Side-chain replacements in a minibinder against a DUF3135 domain-containing protein

The target is a DUF3135 domain-containing protein from Saccharospirillaceae, possibly a single domain of it. The starting design is a helical minibinder of 86 residues. All structures and binding effects described here come from computation, not from experiment.

Target sequence: MSVTTWDPTQKPNHPELTRVRGWTAQAWPSADALVQLSDDDRHTLQAWITLDWTLWEPVISQLTASELVHLMQLMTLAEGHIGGCDAGAKSTVIHAFRQHKAKFGAPDKELVRWIKANTQNRFLPYGPVL

Starting design: SKEPTAEELKNFTRGMLALLRIDVNAAEILPSDKREEFRRKIQELLEALEKAEDLESIEKVHREMEELEDEFHSLVRELEREAAQQ

A model of the two together, with the target as the first chain:
């Protein structure tokens, strides 16, 4: 017998460190990698990708430089390939980018170009970085 | 289009300057004269932003905001490194 475990009233209202570290333990170099996301992962991304900095800060502040890069990759691809993840100016990529700049310096130009090539979000990454 | 409208970029830039102001106000590792210098520059950028009406002028303010962010974060990281060597 199969049991449906989906319950929209039980979705987390804030990012969870263990979950985010699980996603960011690996790189996300292209949309092909998204096939490994479960349906639960996809729904969680939909719920978290537009959350503001006050909700993301407790998690993002604990991430390493490489985890921040992986988070930027994952969320860039999620916005483009997972329905319901259009984030605009609220994008988690912006939060992760700012954190990387603050703690570790500007992300590599190769990552910036990759984000620009893989996003339809007009705010990612905006400015003179090429 | 991959570029925001002028109004969208203005709102985005205003938000980013507000966040930078919060970070500057909280940066107790900075000498008070440096914090005040960053506050003044942030206020000048906010005033320039509100006068800017086309995308090009707003983009200029946005680039100047990013330069100021980089200066601020670089200084904070340098001071934190120096304090850790004590």
């Amino acid at each position: 017998m199969s049991v449906t475990t989906w319950d929209p009233t039980q979705k987390p209202n804030h990012p969870e460190l263990t979950r985010v570290r699980g996603w960011t333990a690996q790189a996300w170099p292209s949309a092909d990698a998204l096939v490994q996301l479960s349906d639960d992962d996809r729904h969680t991304l939909q719920a978290w990708i537009t959350l503001d900095w006050t909700l993301w800060e407790p998690v993002i502040s604990q991430l390493t430089a490489s985890e921040l890069v992986h988070l930027m990759q994952l969320m860039t691809l999620a916005e483009g390939h997972i329905g319901g993840c259009d984030a605009g100016a609220k994008s988690t990529v912006i939060h992760a980018f700012r954190q990387h700049k603050a703690k570790f310096g500007a992300p590599d130009k190769e990552l910036v170009r990759w984000i620009k090539a893989n996003t339809q979000n007009r705010f990612l990454p905006y400015g003179p970085v090429l | 289009s991959k570029e925001p409208t002028a109004e969208e970029l203005k709102n985005f830039t205003r938000g980013m300057l507000a966040l930078l102001r919060i970070d500057v106000n909280a940066a107790e590792i900075l000498p008070s004269d440096k914090r005040e210098e960053f506050r003044r520059k942030i206020q000048e950028l906010l005033e320039a932003l509100e006068k800017a009406e086309d995308l090009e002028s707003i983009e200029k303010v946005h680039r100047e905001m990013e330069e100021l962010e980089d200066e601020f974060h670089s200084l904070v990281r340098e001071l934190e490194r120096e304090a850790a060597q004590q």

The binder meets the target with its N-terminal loop and its first and third helices. Binder P4, E8, L9 and F12 gather around target R122, F123 and Y126, which lie in a loop, and the helical I94. Further along helix 1, M16, L19 and D23 meet target R98. On helix 3, E59 hydrogen-bonds to target Y126, while E69, D70, H73 and R77 follow the target helix from R98 to K103. Each mutant is made from, and compared with, the best design so far, called the working design.

1. F12L sharply decreases predicted affinity. In helix 1 of the binder, F12 rests against target I94 and F123, and with leucine there the complex cannot be modelled reliably. Leucine is still hydrophobic, so the size and flat face of the ring probably matter.

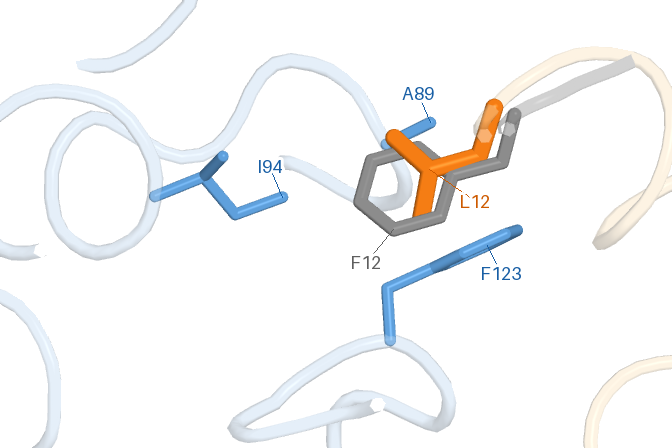
F12L near target A89, I94 and F123, with the old side chain gray, the new one orange and target residues blue. Here and below, any dashes link polar atoms that lie close in one sampled model; only those that persist from model to model count as bonds in the text.

2. With E8Y, predicted affinity decreases steeply. Binder E8, also in helix 1, forms a salt bridge with target R122 and lies against F123. The mutant has no dependable placement on the target, perhaps because tyrosine gives up the negative charge and adds bulk.

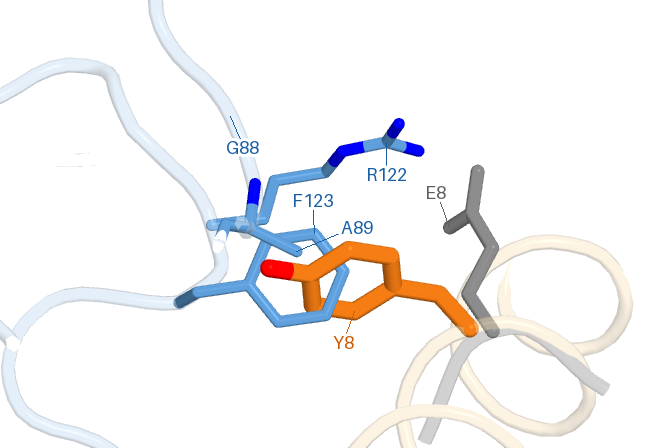
E8Y laid onto the earlier design's pose, near target R122 and F123.

3. F12Y brings a large decrease in predicted affinity. The ring that meets target I94 and F123 gains only a hydroxyl, yet no convincing binding mode emerges. The site may lack room for that group, or a hydrogen-bond partner to offset the cost of burying it.

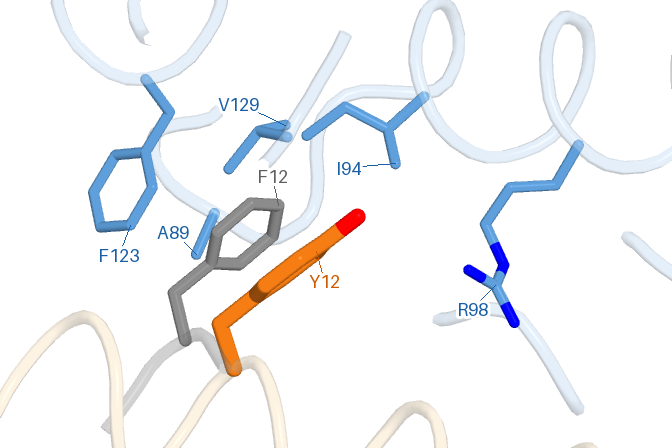
F12Y among target A89, I94, R98, F123 and V129.

4. Predicted affinity decreases greatly with E8K. Lysine puts a positive charge where the binder's glutamate pairs with target R122. The mutant's position on the target is uncertain, so repulsion between the two is a reasonable inference only.

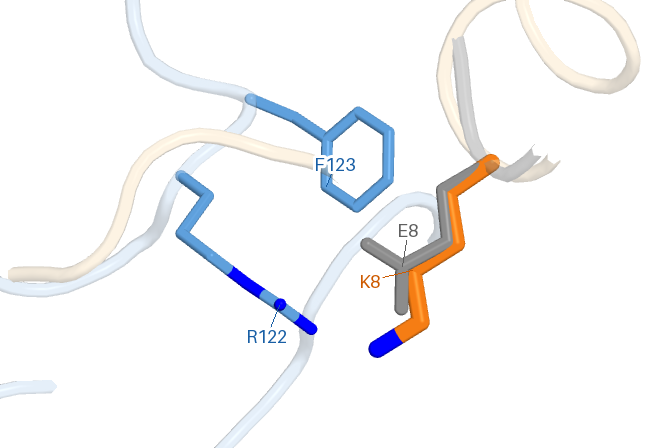
E8K laid onto the earlier design's pose, beside target R122 and F123.

5. E8R decreases predicted affinity by a wide margin, again without a reliable complex. Arginine can stack against aromatic rings such as target F123, but it cannot form a salt bridge with R122. Tyrosine, lysine and arginine all lack the negative charge, which suggests that this position needs it.

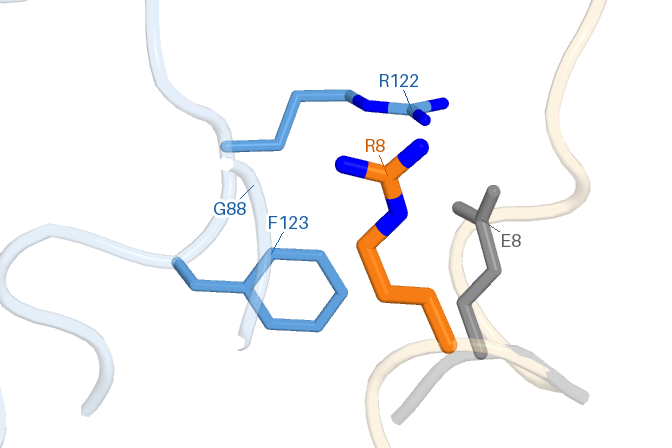
E8R laid onto the earlier design's pose, near target G88, R122 and F123.

6. For L19F, predicted affinity decreases. Binder L19, in helix 1, leans on target R98, whose long side chain offers some nonpolar surface. A rigid ring may fit there less well, but the mutant's placement is too uncertain to tell.

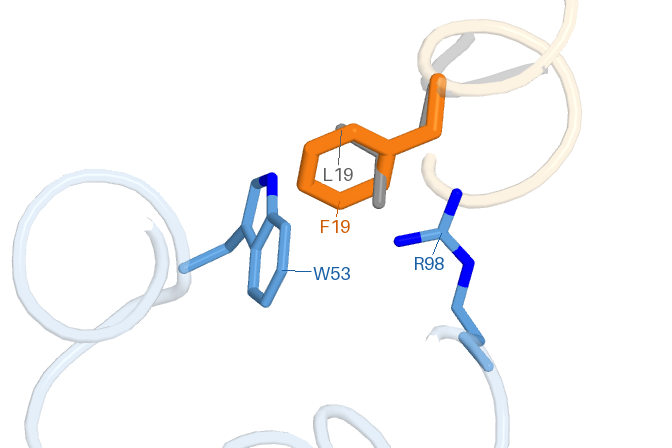
L19F with target W53 and R98.

7. E66N greatly increases predicted affinity. Binder E66, in helix 3, only grazes target K101, Y126 and P128, whereas asparagine hydrogen-bonds to the backbone of P128. Its amide can donate a hydrogen bond to a carbonyl, which a charged glutamate cannot, and this plausibly secures the helix against the target loop. Elsewhere, binder E3 gains a backbone hydrogen bond to target R122, and L19 now meets target W53. This mutant becomes the working design.

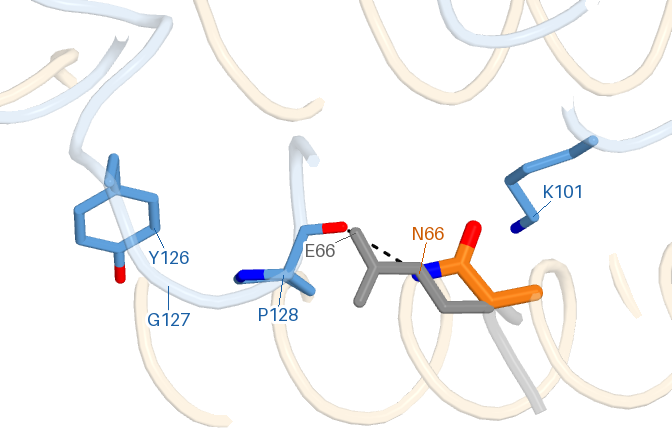
E66N beside target K101, Y126, G127 and P128.

8. R77K keeps the positive charge, yet predicted affinity decreases. Binder R77, in helix 3, hydrogen-bonds to the backbone of target K101 and A102, near the end of their helix. Lysine keeps the bond to A102 and touches K103 but loses the bond to K101, and binder E69 also loses its salt bridge to K101. Arginine's broad guanidinium group seems better at spanning neighbouring carbonyls.

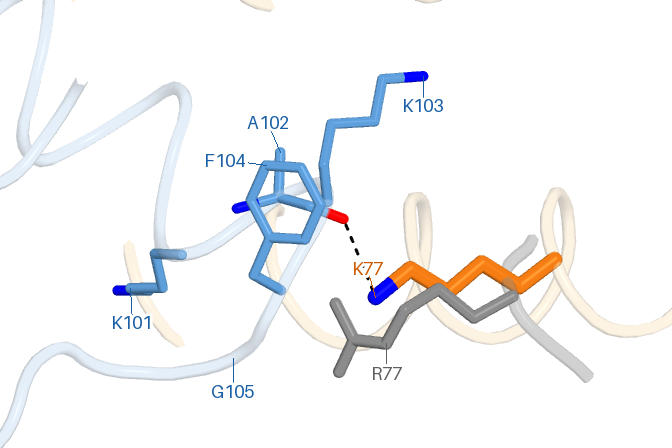
R77K alongside target residues K101 through G105.

9. Replacement L19M decreases predicted affinity. Both leucine and methionine touch target W53, so the contacts do not explain the difference. Leucine's compact, branched shape may simply suit this spot better than either a flexible chain or a ring.

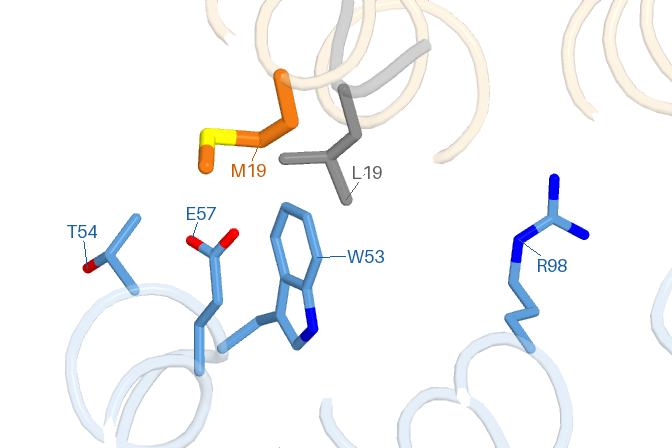
L19M near target W53, T54, E57 and R98.

10. Predicted affinity increases with L9M. In helix 1, binder L9 touches target Y126, while methionine reaches F123 and V129 as well. The longer, unbranched chain appears to fill this hydrophobic patch more completely. Binder P4 also gains contact with target R122, although the salt bridge from E69 to target K101 is lost. L9M joins E66N in the working design.

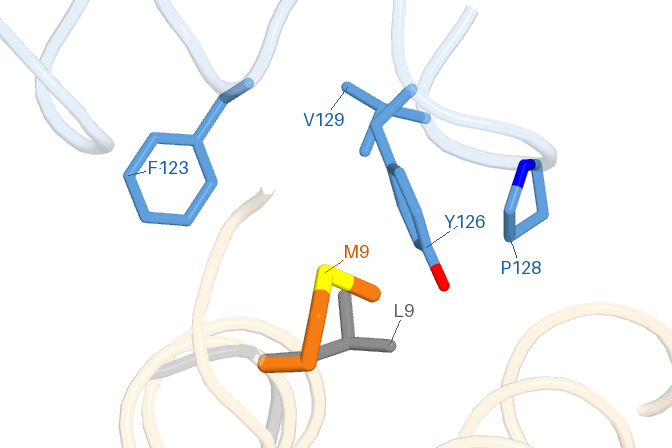
L9M among target F123, Y126, P128 and V129.

11. P4L causes a steep decrease in predicted affinity. Binder P4, in the N-terminal loop, nestles against target R122, F123 and Y126, and the leucine mutant yields no trustworthy complex. Proline restricts the backbone, so it probably shapes the loop as well as supplying nonpolar surface.

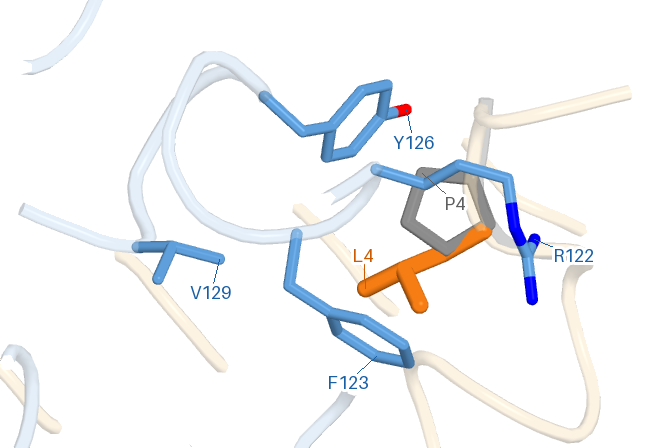
P4L laid onto the earlier design's pose, near target R122, F123, Y126 and V129.

12. With F12A, predicted affinity decreases sharply. In the working design, binder F12 contacts target I94, F123 and V129. A methyl group would leave most of that space empty, and the mutant cannot be placed with confidence. Together with leucine and tyrosine, it points to a site closely matched to phenylalanine.

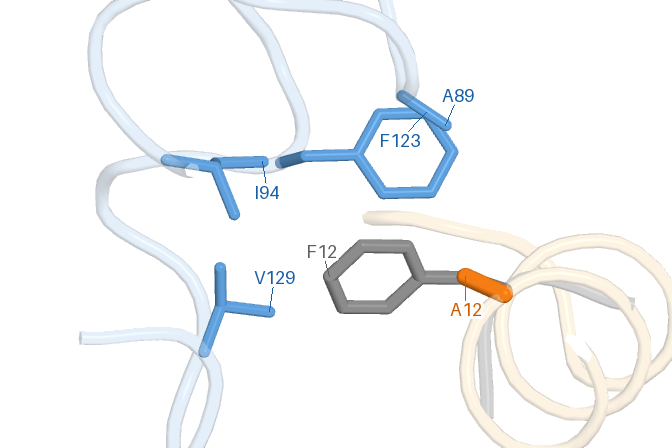
F12A laid onto the earlier design's pose, with target A89, I94, F123 and V129.

13. R77M leads to a large decrease in predicted affinity. Methionine is long but cannot donate arginine's hydrogen bonds to the backbone of target K101 and A102. It makes no lasting contact with the target, and the binder shifts position. Since lysine keeps part of the bonding and costs less, those bonds probably help to anchor helix 3.

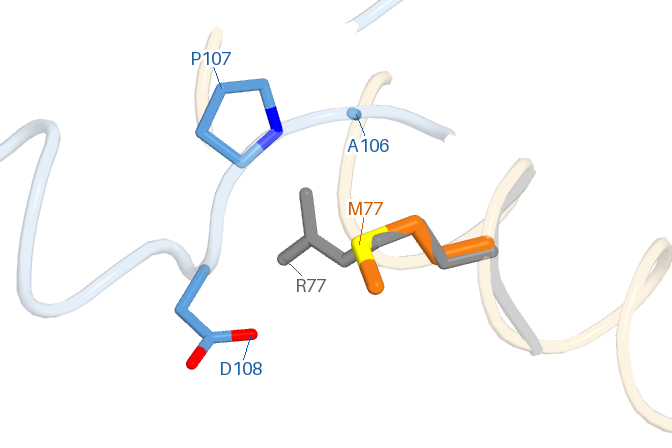
R77M with the old binder laid onto the new pose, near target A106, P107 and D108.

14. Predicted affinity decreases for P4H. Histidine keeps none of proline's steady contacts with target R122, F123 and Y126. The surroundings rearrange: binder T5 now touches and hydrogen-bonds to R122, and M9 reaches P128, but E3 and M9 lose Y126 and F12 loses V129. This fits the idea that proline organizes this end of the interface.

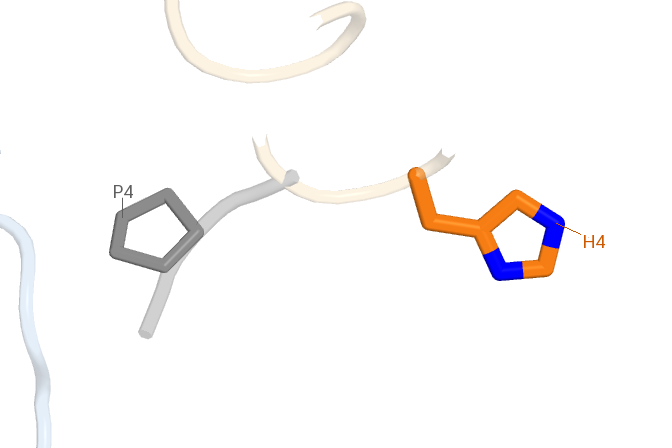
P4H with the old binder laid onto the new pose, with no target residue close enough to be drawn.

15. E69Y leaves predicted affinity essentially unchanged. Binder E69, in helix 3, forms a salt bridge with target R98. Tyrosine instead hydrogen-bonds to the R98 backbone and lies against R98 and A102. The new interactions seem to roughly repay the lost charge pair, and the working design keeps E69.

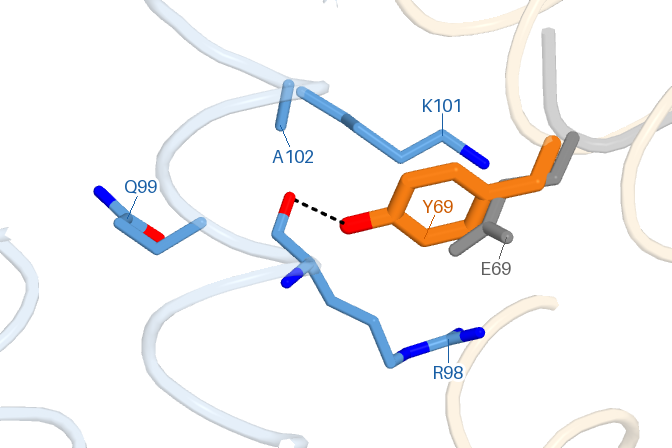
E69Y beside target R98, Q99, K101 and A102.

16. M9D decreases predicted affinity severely. Binder M9 sits against target F123, Y126 and V129, whereas aspartate makes no stable contact. The binder moves, with E3 losing Y126 and P4 losing both F123 and Y126. A short, charged side chain is costly to strip of water, which likely makes it a poor match for this patch.

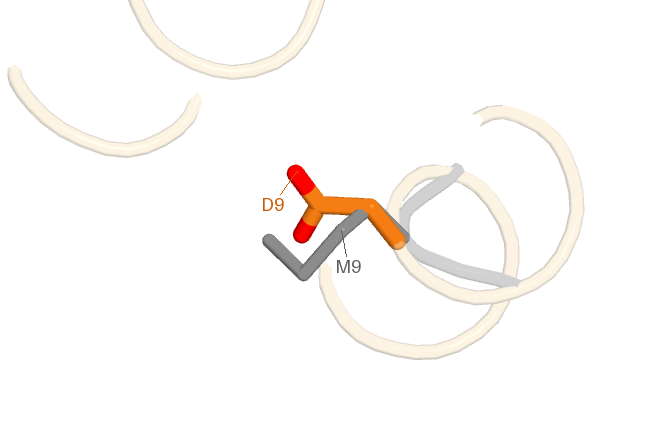
M9D with the old binder laid onto the new pose, with no target residue near enough to be shown.

17. With L20Y, predicted affinity stays about the same. Binder L20, in helix 1, has no steady contact with the target, while tyrosine reaches target R98. An added contact need not be a useful one, and this replacement is not carried forward.

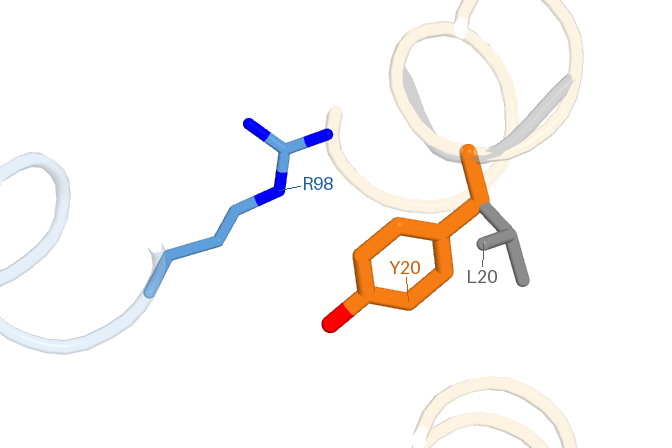
L20Y with target R98.

18. H73F increases predicted affinity. Binder H73, in helix 3, touches target A102, and phenylalanine extends that contact to R98 and K101. The more hydrophobic ring probably suits the alanine and the nonpolar stems of these charged residues. Binder E69 also regains its salt bridge with K101, and R77 settles against A102. The working design now carries E66N, L9M and H73F.

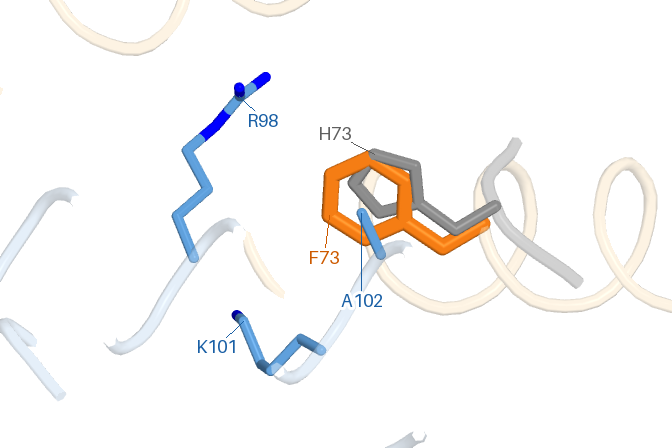
H73F against target R98, K101 and A102.

19. For N66D, predicted affinity decreases. Aspartate is nearly the same shape as asparagine, but it loses the hydrogen bond to the backbone of target P128 and only brushes Y126. Binder E3 also loses target Y126, and M9 and F12 lose V129. Both acids tried here fare worse than the amide, suggesting that a neutral hydrogen-bond donor matters more than shorter length alone.

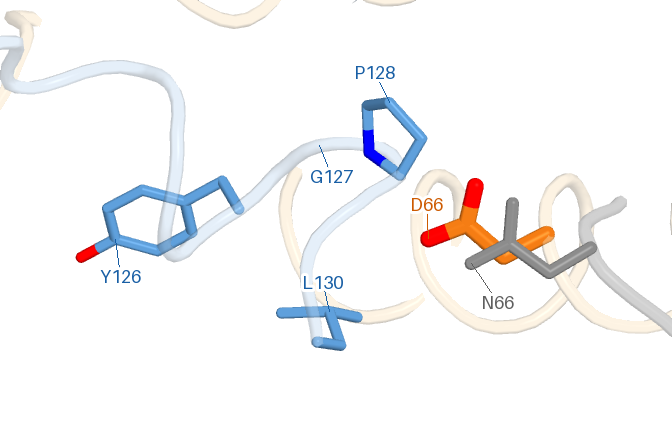
N66D near target Y126, G127, P128 and L130.

The best design overall combines E66N, L9M and H73F. Its predicted affinity is far higher than that of the starting design, and its interface is modelled with confidence.

Final design: SKEPTAEEMKNFTRGMLALLRIDVNAAEILPSDKREEFRRKIQELLEALEKAEDLESIEKVHREMNELEDEFFSLVRELEREAAQQ

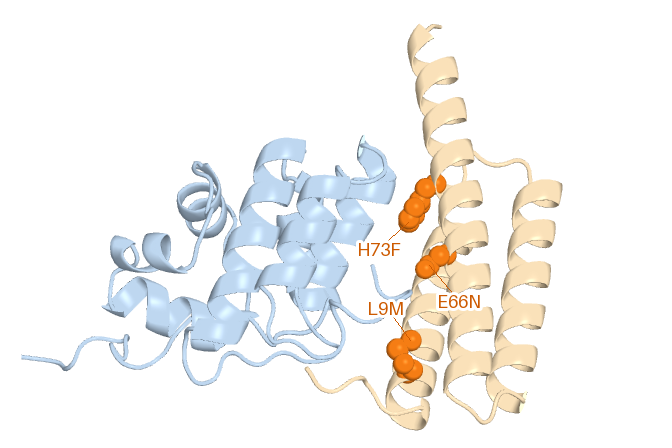
The final complex, with the target pale blue, the binder pale orange and the side chains that differ from the start as orange spheres.

Around target I94, F123, Y126 and V129, the predictions favor closely fitted nonpolar side chains on the binder: proline at position 4, methionine at 9 and phenylalanine at 12. Beside them, they favor glutamate at 8, paired with target R122, and leucine at 19, against target W53. On helix 3, they favor hydrogen-bond donors aimed at the target's backbone, with asparagine at 66 for P128 and arginine at 77 for the helix end around K101.

Target R98 and K101 are best met, in these models, by a phenylalanine at binder position 73 with acidic residues around it. Of those acids, D23 and D70 are untested, and E69 can give way to tyrosine with little effect, as can the nearby L20. The predictions argue against a smaller or hydroxylated side chain at 12, aspartate at 9, an acid at 66, a positive or aromatic residue at 8, phenylalanine or methionine at 19, and giving up either the proline at 4 or the arginine at 77.